Reading a nanobody's interface with a bacterial response regulator

The starting design is a nanobody modelled against a response regulator transcription factor from Actinomycetes, possibly just one domain of it. Residues are numbered sequentially along each chain, without an antibody numbering scheme.

Target: MGAAREVLLAEPGLDREACAAVVAGAGLPRPPRAWPCELTDREVDVLRLAARGLTNRAIAGALGVAERTVGHHLAHVYDKTGRRTRAGAAVFAMEHGLLPG

Starting design: QVQLQESGGGLVQAGGSLRLSCAASERISSIQIMGWFRQGPGKEREFAAAIFLIVDETYYADSVKGRFTISRDNDKNTVYLQMNSLKPDDTAVYYCAAALYISFSYRDSEDYYDYWGQGTQVTVSS

Structure prediction before any mutation:
């Protein structure tokens, strides 16, 4: 798992937790396409819905993808954020302003 | 096929209020996001507001934030746009739009929405 995207992170050596802290201050109008920890738009979509308590099945229906695909995205979120559980990923989302509602 | 019907447009004096309605032919549970776009005279169509129905989250263009409120009827396939403190610059045809699948990043892009209403005219006189 690599550092945050080079566009978002100008500082060398920024780890996943520090990368996440940088984005928490940015808010969530349409960002300049740089999420913390190199998360993709789809991974953030999945993370936001998971943090709201939707099951993988409900997320799959909302995104129009297979349930297995949701599981794949969540695994990548875990790898990229350093959180190892769904609850930890939800805390990541809340702490970093990814849940503005 | 989702069919959308706007209503509630009309003429109002500056400072006044209007509430637009958009009724969808599908049950609201099959639509994931509904939004409002507007096109003023000689301008391109622009985003005004959206609501993500499954998470009940709302988003607004900066030009309407604080003055417009999007909401929904939980028992009906209807969303509303409450427009307060109207200004002449709010004069436009207002379009309801819907999509069956969520993308938070493209919520303000008209290309994201698959279904559109015919539009309702709002005219704000000075």
């Amino acid at each position: 798992m690599g550092a945050a995207r080079e566009v978002l992170l100008a500082e060398p050596g920024l780890d996943r937790e520090a990368c996440a802290a940088v984005v928490a201050g940015a808010g969530l109008p349409r960002p300049p396409r740089a999420w913390p920890c190199e998360l993709t738009d789809r991974e953030v979509d999945v993370l936001r819905l998971a943090a709201r308590g939707l099951t993988n099945r409900a997320i799959a229906g909302a995104l129009g993808v297979a349930e297995r695909t949701v599981g794949h995205h969540l695994a990548h979120v875990y790898d990229k954020t350093g959180r190892r559980t769904r609850a930890g990923a939800a805390v990541f989302a809340m702490e970093h302003g990814l849940l503005p509602g | 096929q989702v069919q959308l019907q706007e209503s509630g447009g009309g003429l109002v004096q500056a400072g006044g209020s209007l509430r637009l309605s958009c009724a969808a032919s599908e049950r609201i549970s099959s639509i994931q996001i509904m939004g409002w776009f507007r096109q003023g005279p000689g301008k391109e169509r622009e985003f005004a507001a959206a609501i993500f129905l499954i998470v009940d989250e709302t988003y607004y263009a900066d030009s309407v934030k604080g003055r417009f409120t999007i909401s929904r009827d939980n028992d009906k396939n209807t969303v509303y746009l409450q427009m307060n403190s109207l200004k002449p610059d709010d004069t436009a045809v207002y379009y309801c739009a819907a999509a069956l699948y969520i993308s938070f990043s493209y919520r303000d892009s008209e290309d994201y929405y698959d279904y559109w209403g015919q539009g309702t005219q709002v005219t704000v006189s000075s």

The binder sits on a largely helical patch. In its CDR3, I102 rests against target L49, A62 and L63, with backbone hydrogen bonds to R42 and A62. Binder F104 lies on target D45, R48 and L49, its backbone hydrogen-bonded to D45. Nearby, binder Y101 covers L63 and G64, S105 hydrogen-bonds to D41, and Y106 meets R33.

From CDR2, I54 touches target L54, V55 and E57 lean on R52, E57 also forms a salt bridge with it, and Y59 hydrogen-bonds to R48. From CDR1, Q32 reaches target A62.

All structures and outcomes here are computed, so they are plausible predictions that no experiment has checked. Each variant is compared with the parent, the best design up to that point.

1. Q: What does S103T, in the binder's CDR3, do? A: It is predicted to be neutral. The serine only grazes target D45, so an added methyl group may have little to disturb. The variant cannot be placed with confidence, however, which leaves the threonine's contacts unknown. The starting design remains the parent.

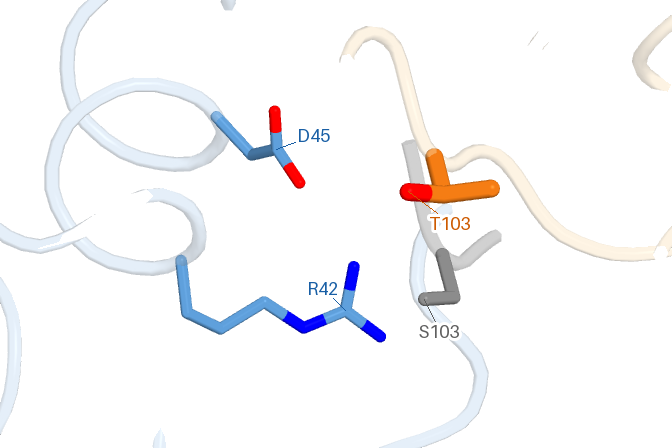
S103T near target R42 and D45, with the old side chain gray, the new one orange and the target's residues blue. Here and below, any dashes link polar atoms that lie close in one sampled model; the text goes by what most predictions agree on, which may be fewer bonds.

2. Q: What follows from placing L100R and S109R together in CDR3? A: The variant is a better predicted binder. Position 100 brushes target A62 as either leucine or arginine, and position 109 has no lasting contact before or after. The pose shifts, but direct contacts do not explain the gain, and neither mutation can be credited alone. Both are carried forward.

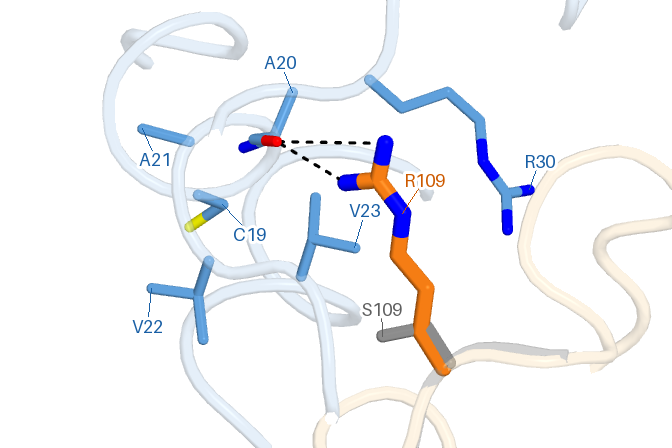
S109R with target C19, A20, A21, V22, V23 and R30, the old binder overlaid on the new pose.

3. Q: How does the CDR3 pair Y101D and I102F fare? A: It is predicted to be strongly deleterious. In the parent, Y101 covers target L63 and G64, while I102 nestles among L49, A62 and L63. The variant has no reliable pose. A charge beside this nonpolar patch could be costly, as could a rigid ring replacing isoleucine, but the two effects cannot be separated. Both mutations are dropped.

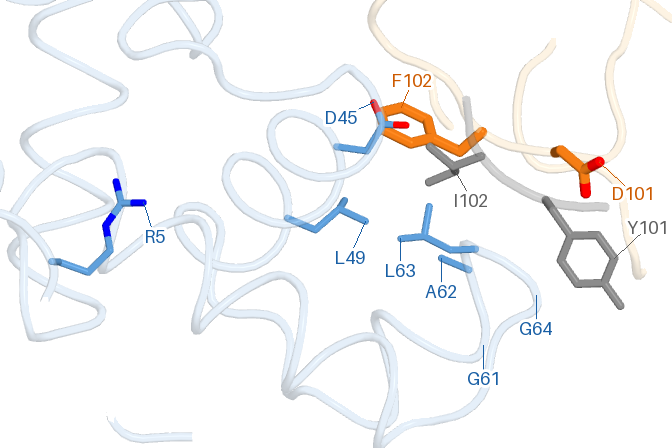
Y101D and I102F with target R5, D45, L49, G61, A62, L63 and G64.

4. Q: What about S29D in CDR1 combined with R109A in CDR3? A: This is a much poorer predicted binder. Neither original residue touches the target consistently, and the variant's placement is uncertain, so contacts offer no explanation. Both mutations make the binder more negative, but either could be responsible. The parent stands.

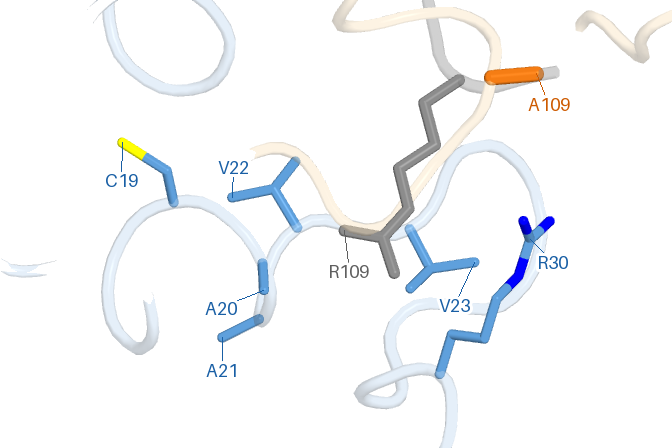
R109A with target C19, A20, A21, V22, V23 and R30, the variant overlaid on the earlier design's pose.

5. Q: What happens with R109K, which exchanges one positive side chain for another? A: The mutation is predicted to be harmless, with no clear gain. The pose shifts, and where the arginine had no steady partner, the lysine comes near the like charge of target R33. Any repulsion there appears tolerable. The parent keeps its arginine.

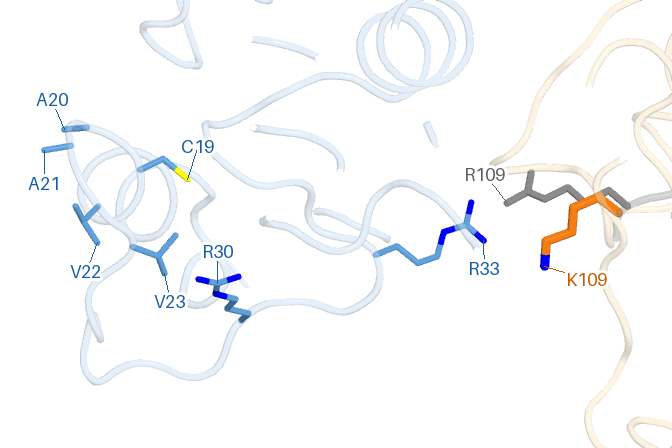
R109K with target C19, A20, A21, V22, V23, R30 and R33.

6. Q: And R109L, a nonpolar side chain at the same position? A: It is predicted to weaken binding greatly. The arginine has no steady target contact to lose, yet the leucine variant yields no trustworthy pose. Taken with the lysine and alanine variants, this suggests that position 109 prefers a charged or polar residue, perhaps through an effect on the loop itself. R109 stays.

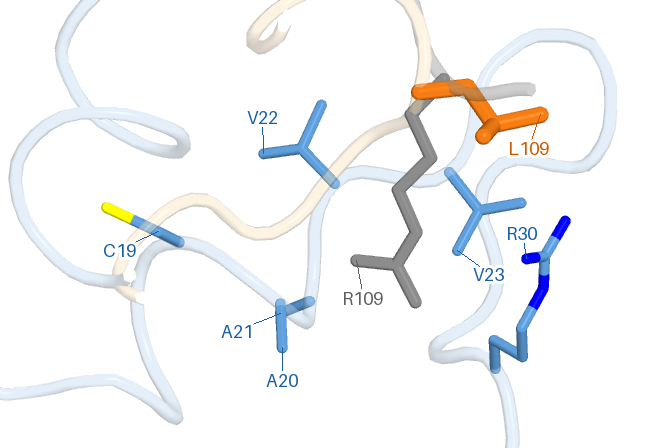
R109L with target C19, A20, A21, V22, V23 and R30, the variant overlaid on the earlier design's pose.

7. Q: How does CDR1 respond to Q32I? A: The mutation is predicted to be harmful. The glutamine lies against target A62, and with isoleucine the binder's placement becomes uncertain. A flexible, polar side chain may suit this edge of the interface better than a branched, nonpolar one. Q32 is retained.

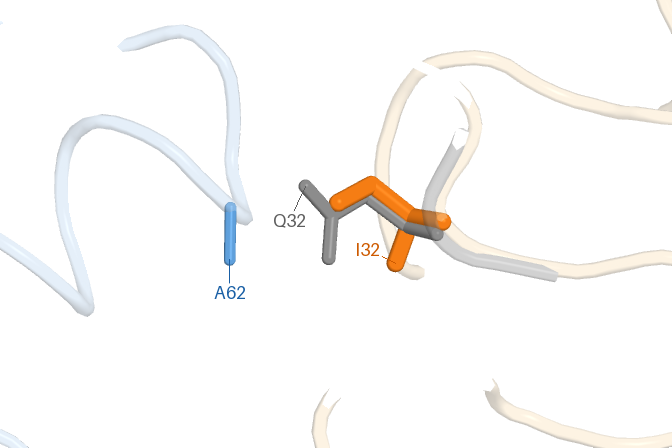
Q32I beside target A62.

8. Q: What is the effect of E57W in CDR2? A: It is predicted to strengthen binding greatly. In the parent's pose, the glutamate forms salt bridges with target R48 and R52 and touches P100. The tryptophan gives up those bridges and lies against R48, R52, L99 and P100. The pose shifts, and binder F104 loses its backbone hydrogen bond to D45.

Arginine offers a flat charged group and a hydrocarbon stem, both good partners for an aromatic ring. Covering these along with leucine and proline probably outweighs the lost polar bonds. This variant becomes the parent.

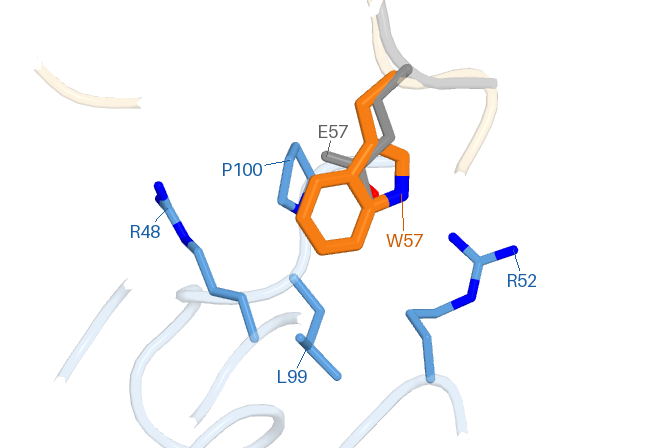
E57W with target R48, R52, L99 and P100.

9. Q: What does R100S do in the binder's CDR3? A: The predicted effect is neutral. Serine, like arginine, only skims target A62. This position seems to depend little on size or charge, which hints that S109R mattered more in variant 2, although the parent has changed since then. R100 stays.

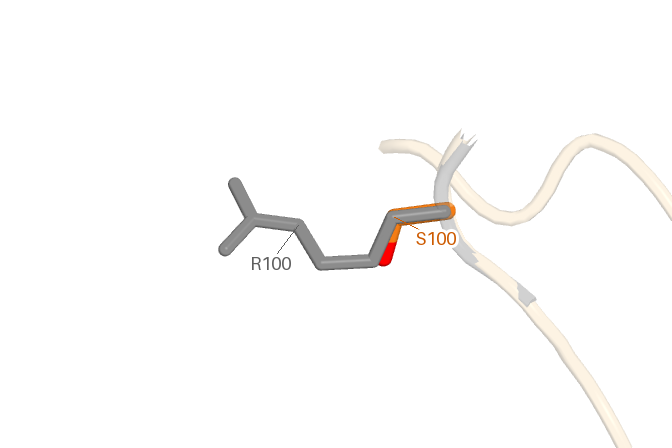
R100S, with the old binder overlaid on the new pose and no target residue near enough to draw.

10. Q: What comes of F104H, one ring for another in CDR3? A: The variant is a far poorer predicted binder. The phenylalanine lies across target D45, R48 and L49, whereas the histidine variant has no dependable pose. Despite the charged neighbours, this spot probably rewards a nonpolar face against L49 and the stem of R48, which the smaller, polar histidine supplies poorly. The parent is unchanged.

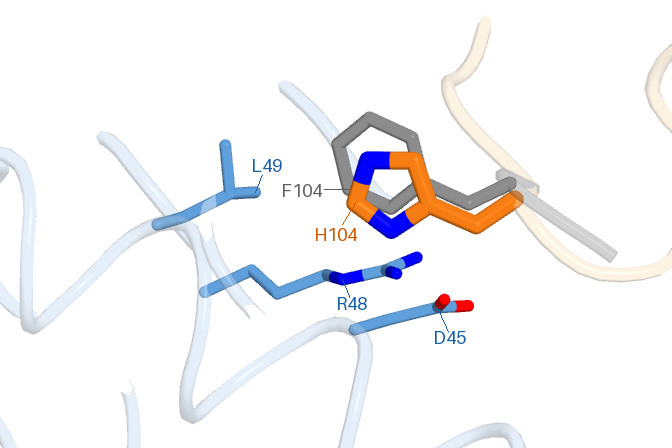
F104H with target D45, R48 and L49, the variant overlaid on the earlier design's pose.

11. Q: How do I102V and F104V fare together? A: The pair is predicted to be very harmful. In the parent, these side chains flank target L49, with I102 extending to A62 and L63, and F104 to D45 and R48. The variant cannot be positioned reliably. Valines are still nonpolar but may be too short to fill the space, though the loss cannot be assigned to either one. Neither is kept.

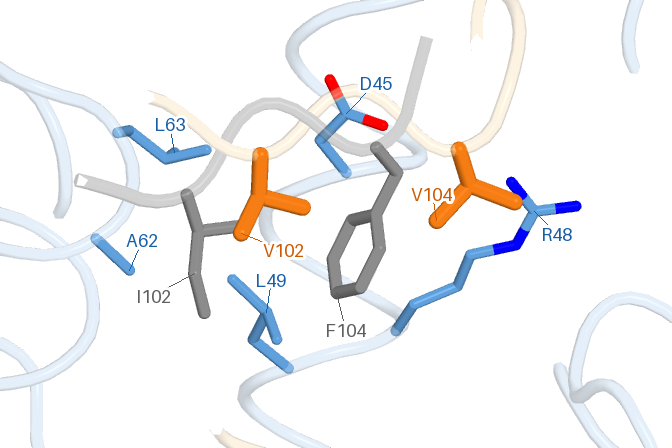
I102V and F104V with target D45, R48, L49, A62 and L63.

12. Q: What does S103R do between those two positions? A: It is predicted to be beneficial. The serine makes only glancing contact with target D45, while the arginine rests against target R42. This brings like charges together, but arginines can stack, and the added contact plausibly outweighs the repulsion. R103 joins the parent.

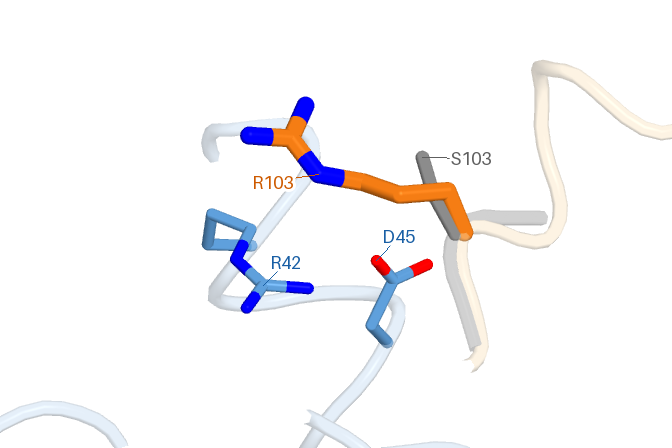
S103R with target R42 and D45.

13. Q: What happens when W57E returns glutamate to CDR2 in this parent? A: Binding is predicted to weaken sharply. The glutamate restores salt bridges to target R48 and R52, but lacks the tryptophan's contact with L99 and P100. Binder Y59 now hydrogen-bonds to R48 and touches P100, while binder R107 approaches the like charge of R48. As in variant 8, broad aromatic coverage appears worth more here than charge pairing. W57 stays.

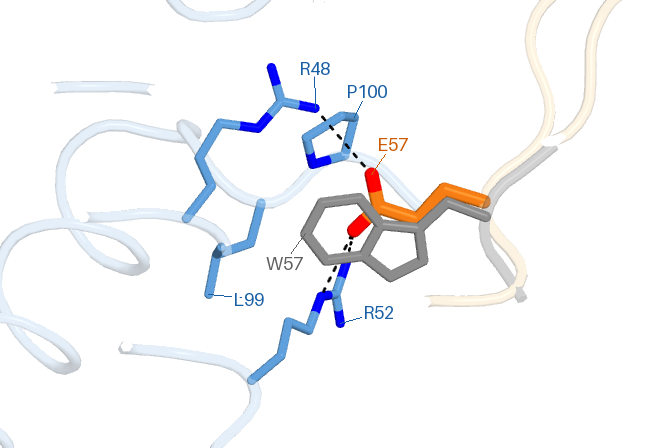
W57E with target R48, R52, L99 and P100.

14. Q: What is the outcome of Y101E in CDR3? A: It is predicted to be highly deleterious. The tyrosine lies over target L63 and G64, but the glutamate finds no steady partner. The pose shifts, and binder R103 loses its contact with R42. A carboxylate is probably a poor substitute for a ring on this uncharged surface, which also fits variant 3. The parent keeps Y101.

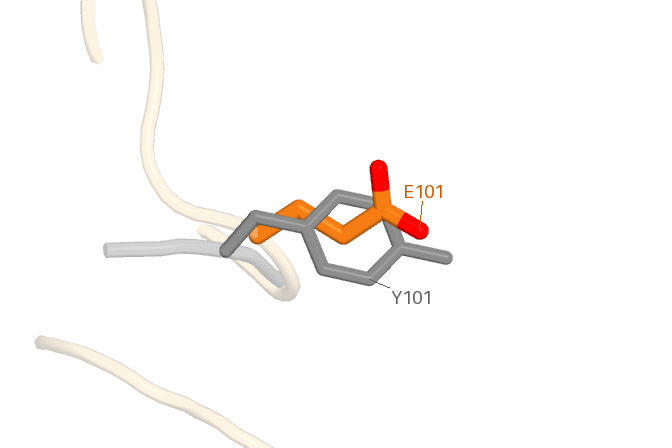
Y101E, with the old binder overlaid on the new pose and no target residue near enough to draw.

15. Q: What does the larger side chain of I102W do? A: It makes a much poorer predicted binder. The tryptophan keeps the contacts with target L49, A62 and L63 and the backbone bond to A62, and also reaches D45 and R48. However, the backbone hydrogen bond to R42 disappears, and binder F104 loses touch with D45, while Y59 gains contact with target P100. The bulky ring seems to crowd its neighbour and unsettle the loop, so touching more residues need not mean fitting better. I102 is retained.

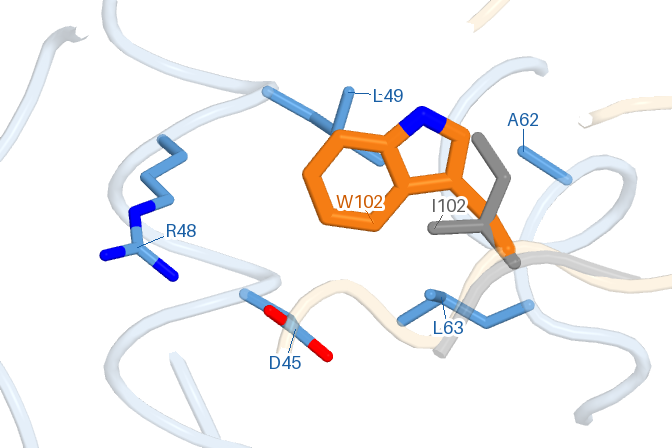
I102W with target D45, R48, L49, A62 and L63.

16. Q: How do the aromatic exchanges W57Y and Y101F fare together? A: They are predicted to weaken binding substantially. F101 covers target L63 and G64 as the tyrosine did. Y57 hydrogen-bonds to R52 and the backbone of R48 and touches R52 and P100, but no longer lies against R48 or L99.

Elsewhere, binder V55 gains contact with L49, Y59 meets P100, and F104 regains its backbone bond to D45. Reduced coverage at 57 is a plausible cause of the loss, but the missing hydroxyl at 101 may contribute too. Neither mutation is kept.

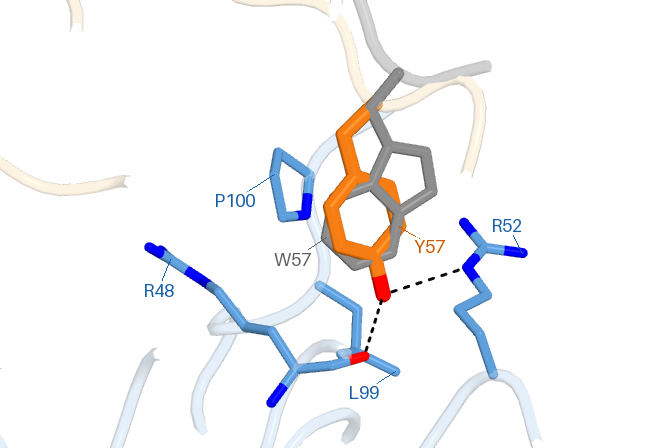
W57Y with target R48, R52, L99 and P100.

The best design overall is variant 12, which carries E57W, L100R, S103R and S109R. It is a far better predicted binder than the starting design, and its interface is modelled with confidence.

Final design: QVQLQESGGGLVQAGGSLRLSCAASERISSIQIMGWFRQGPGKEREFAAAIFLIVDWTYYADSVKGRFTISRDNDKNTVYLQMNSLKPDDTAVYYCAAARYIRFSYRDREDYYDYWGQGTQVTVSS

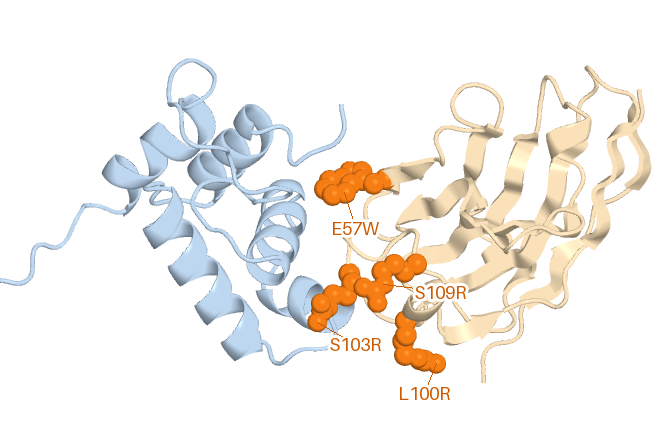
The whole final complex, with the target pale blue, the binder pale orange and the side chains that differ from the start as orange spheres.

What does this target want from a binder? The predictions favor a close-fitting CDR3 core: isoleucine at 102 against target L49, A62 and L63, with its backbone bonds to R42 and A62 intact, and phenylalanine at 104 across D45, R48 and L49. They also favor tyrosine at 101 over L63 and G64, and arginine at 103 alongside R42. In CDR2, the clearest single gain comes from tryptophan at 57, spanning target R48, R52, L99 and P100.

At the edges, glutamine is preferred to isoleucine at binder position 32, position 100 accepts arginine or serine, and position 109 does best with arginine or lysine for reasons the contacts leave open. Binder I54 and V55 also touch the target, but are untested.

The predictions argue against acidic residues at 57 or 101, tryptophan at 102, histidine at 104, shrinking 102 and 104 together, and leucine at 109. Although the site is rich in arginine, they favor covering it with well-fitted side chains over simply matching its charge.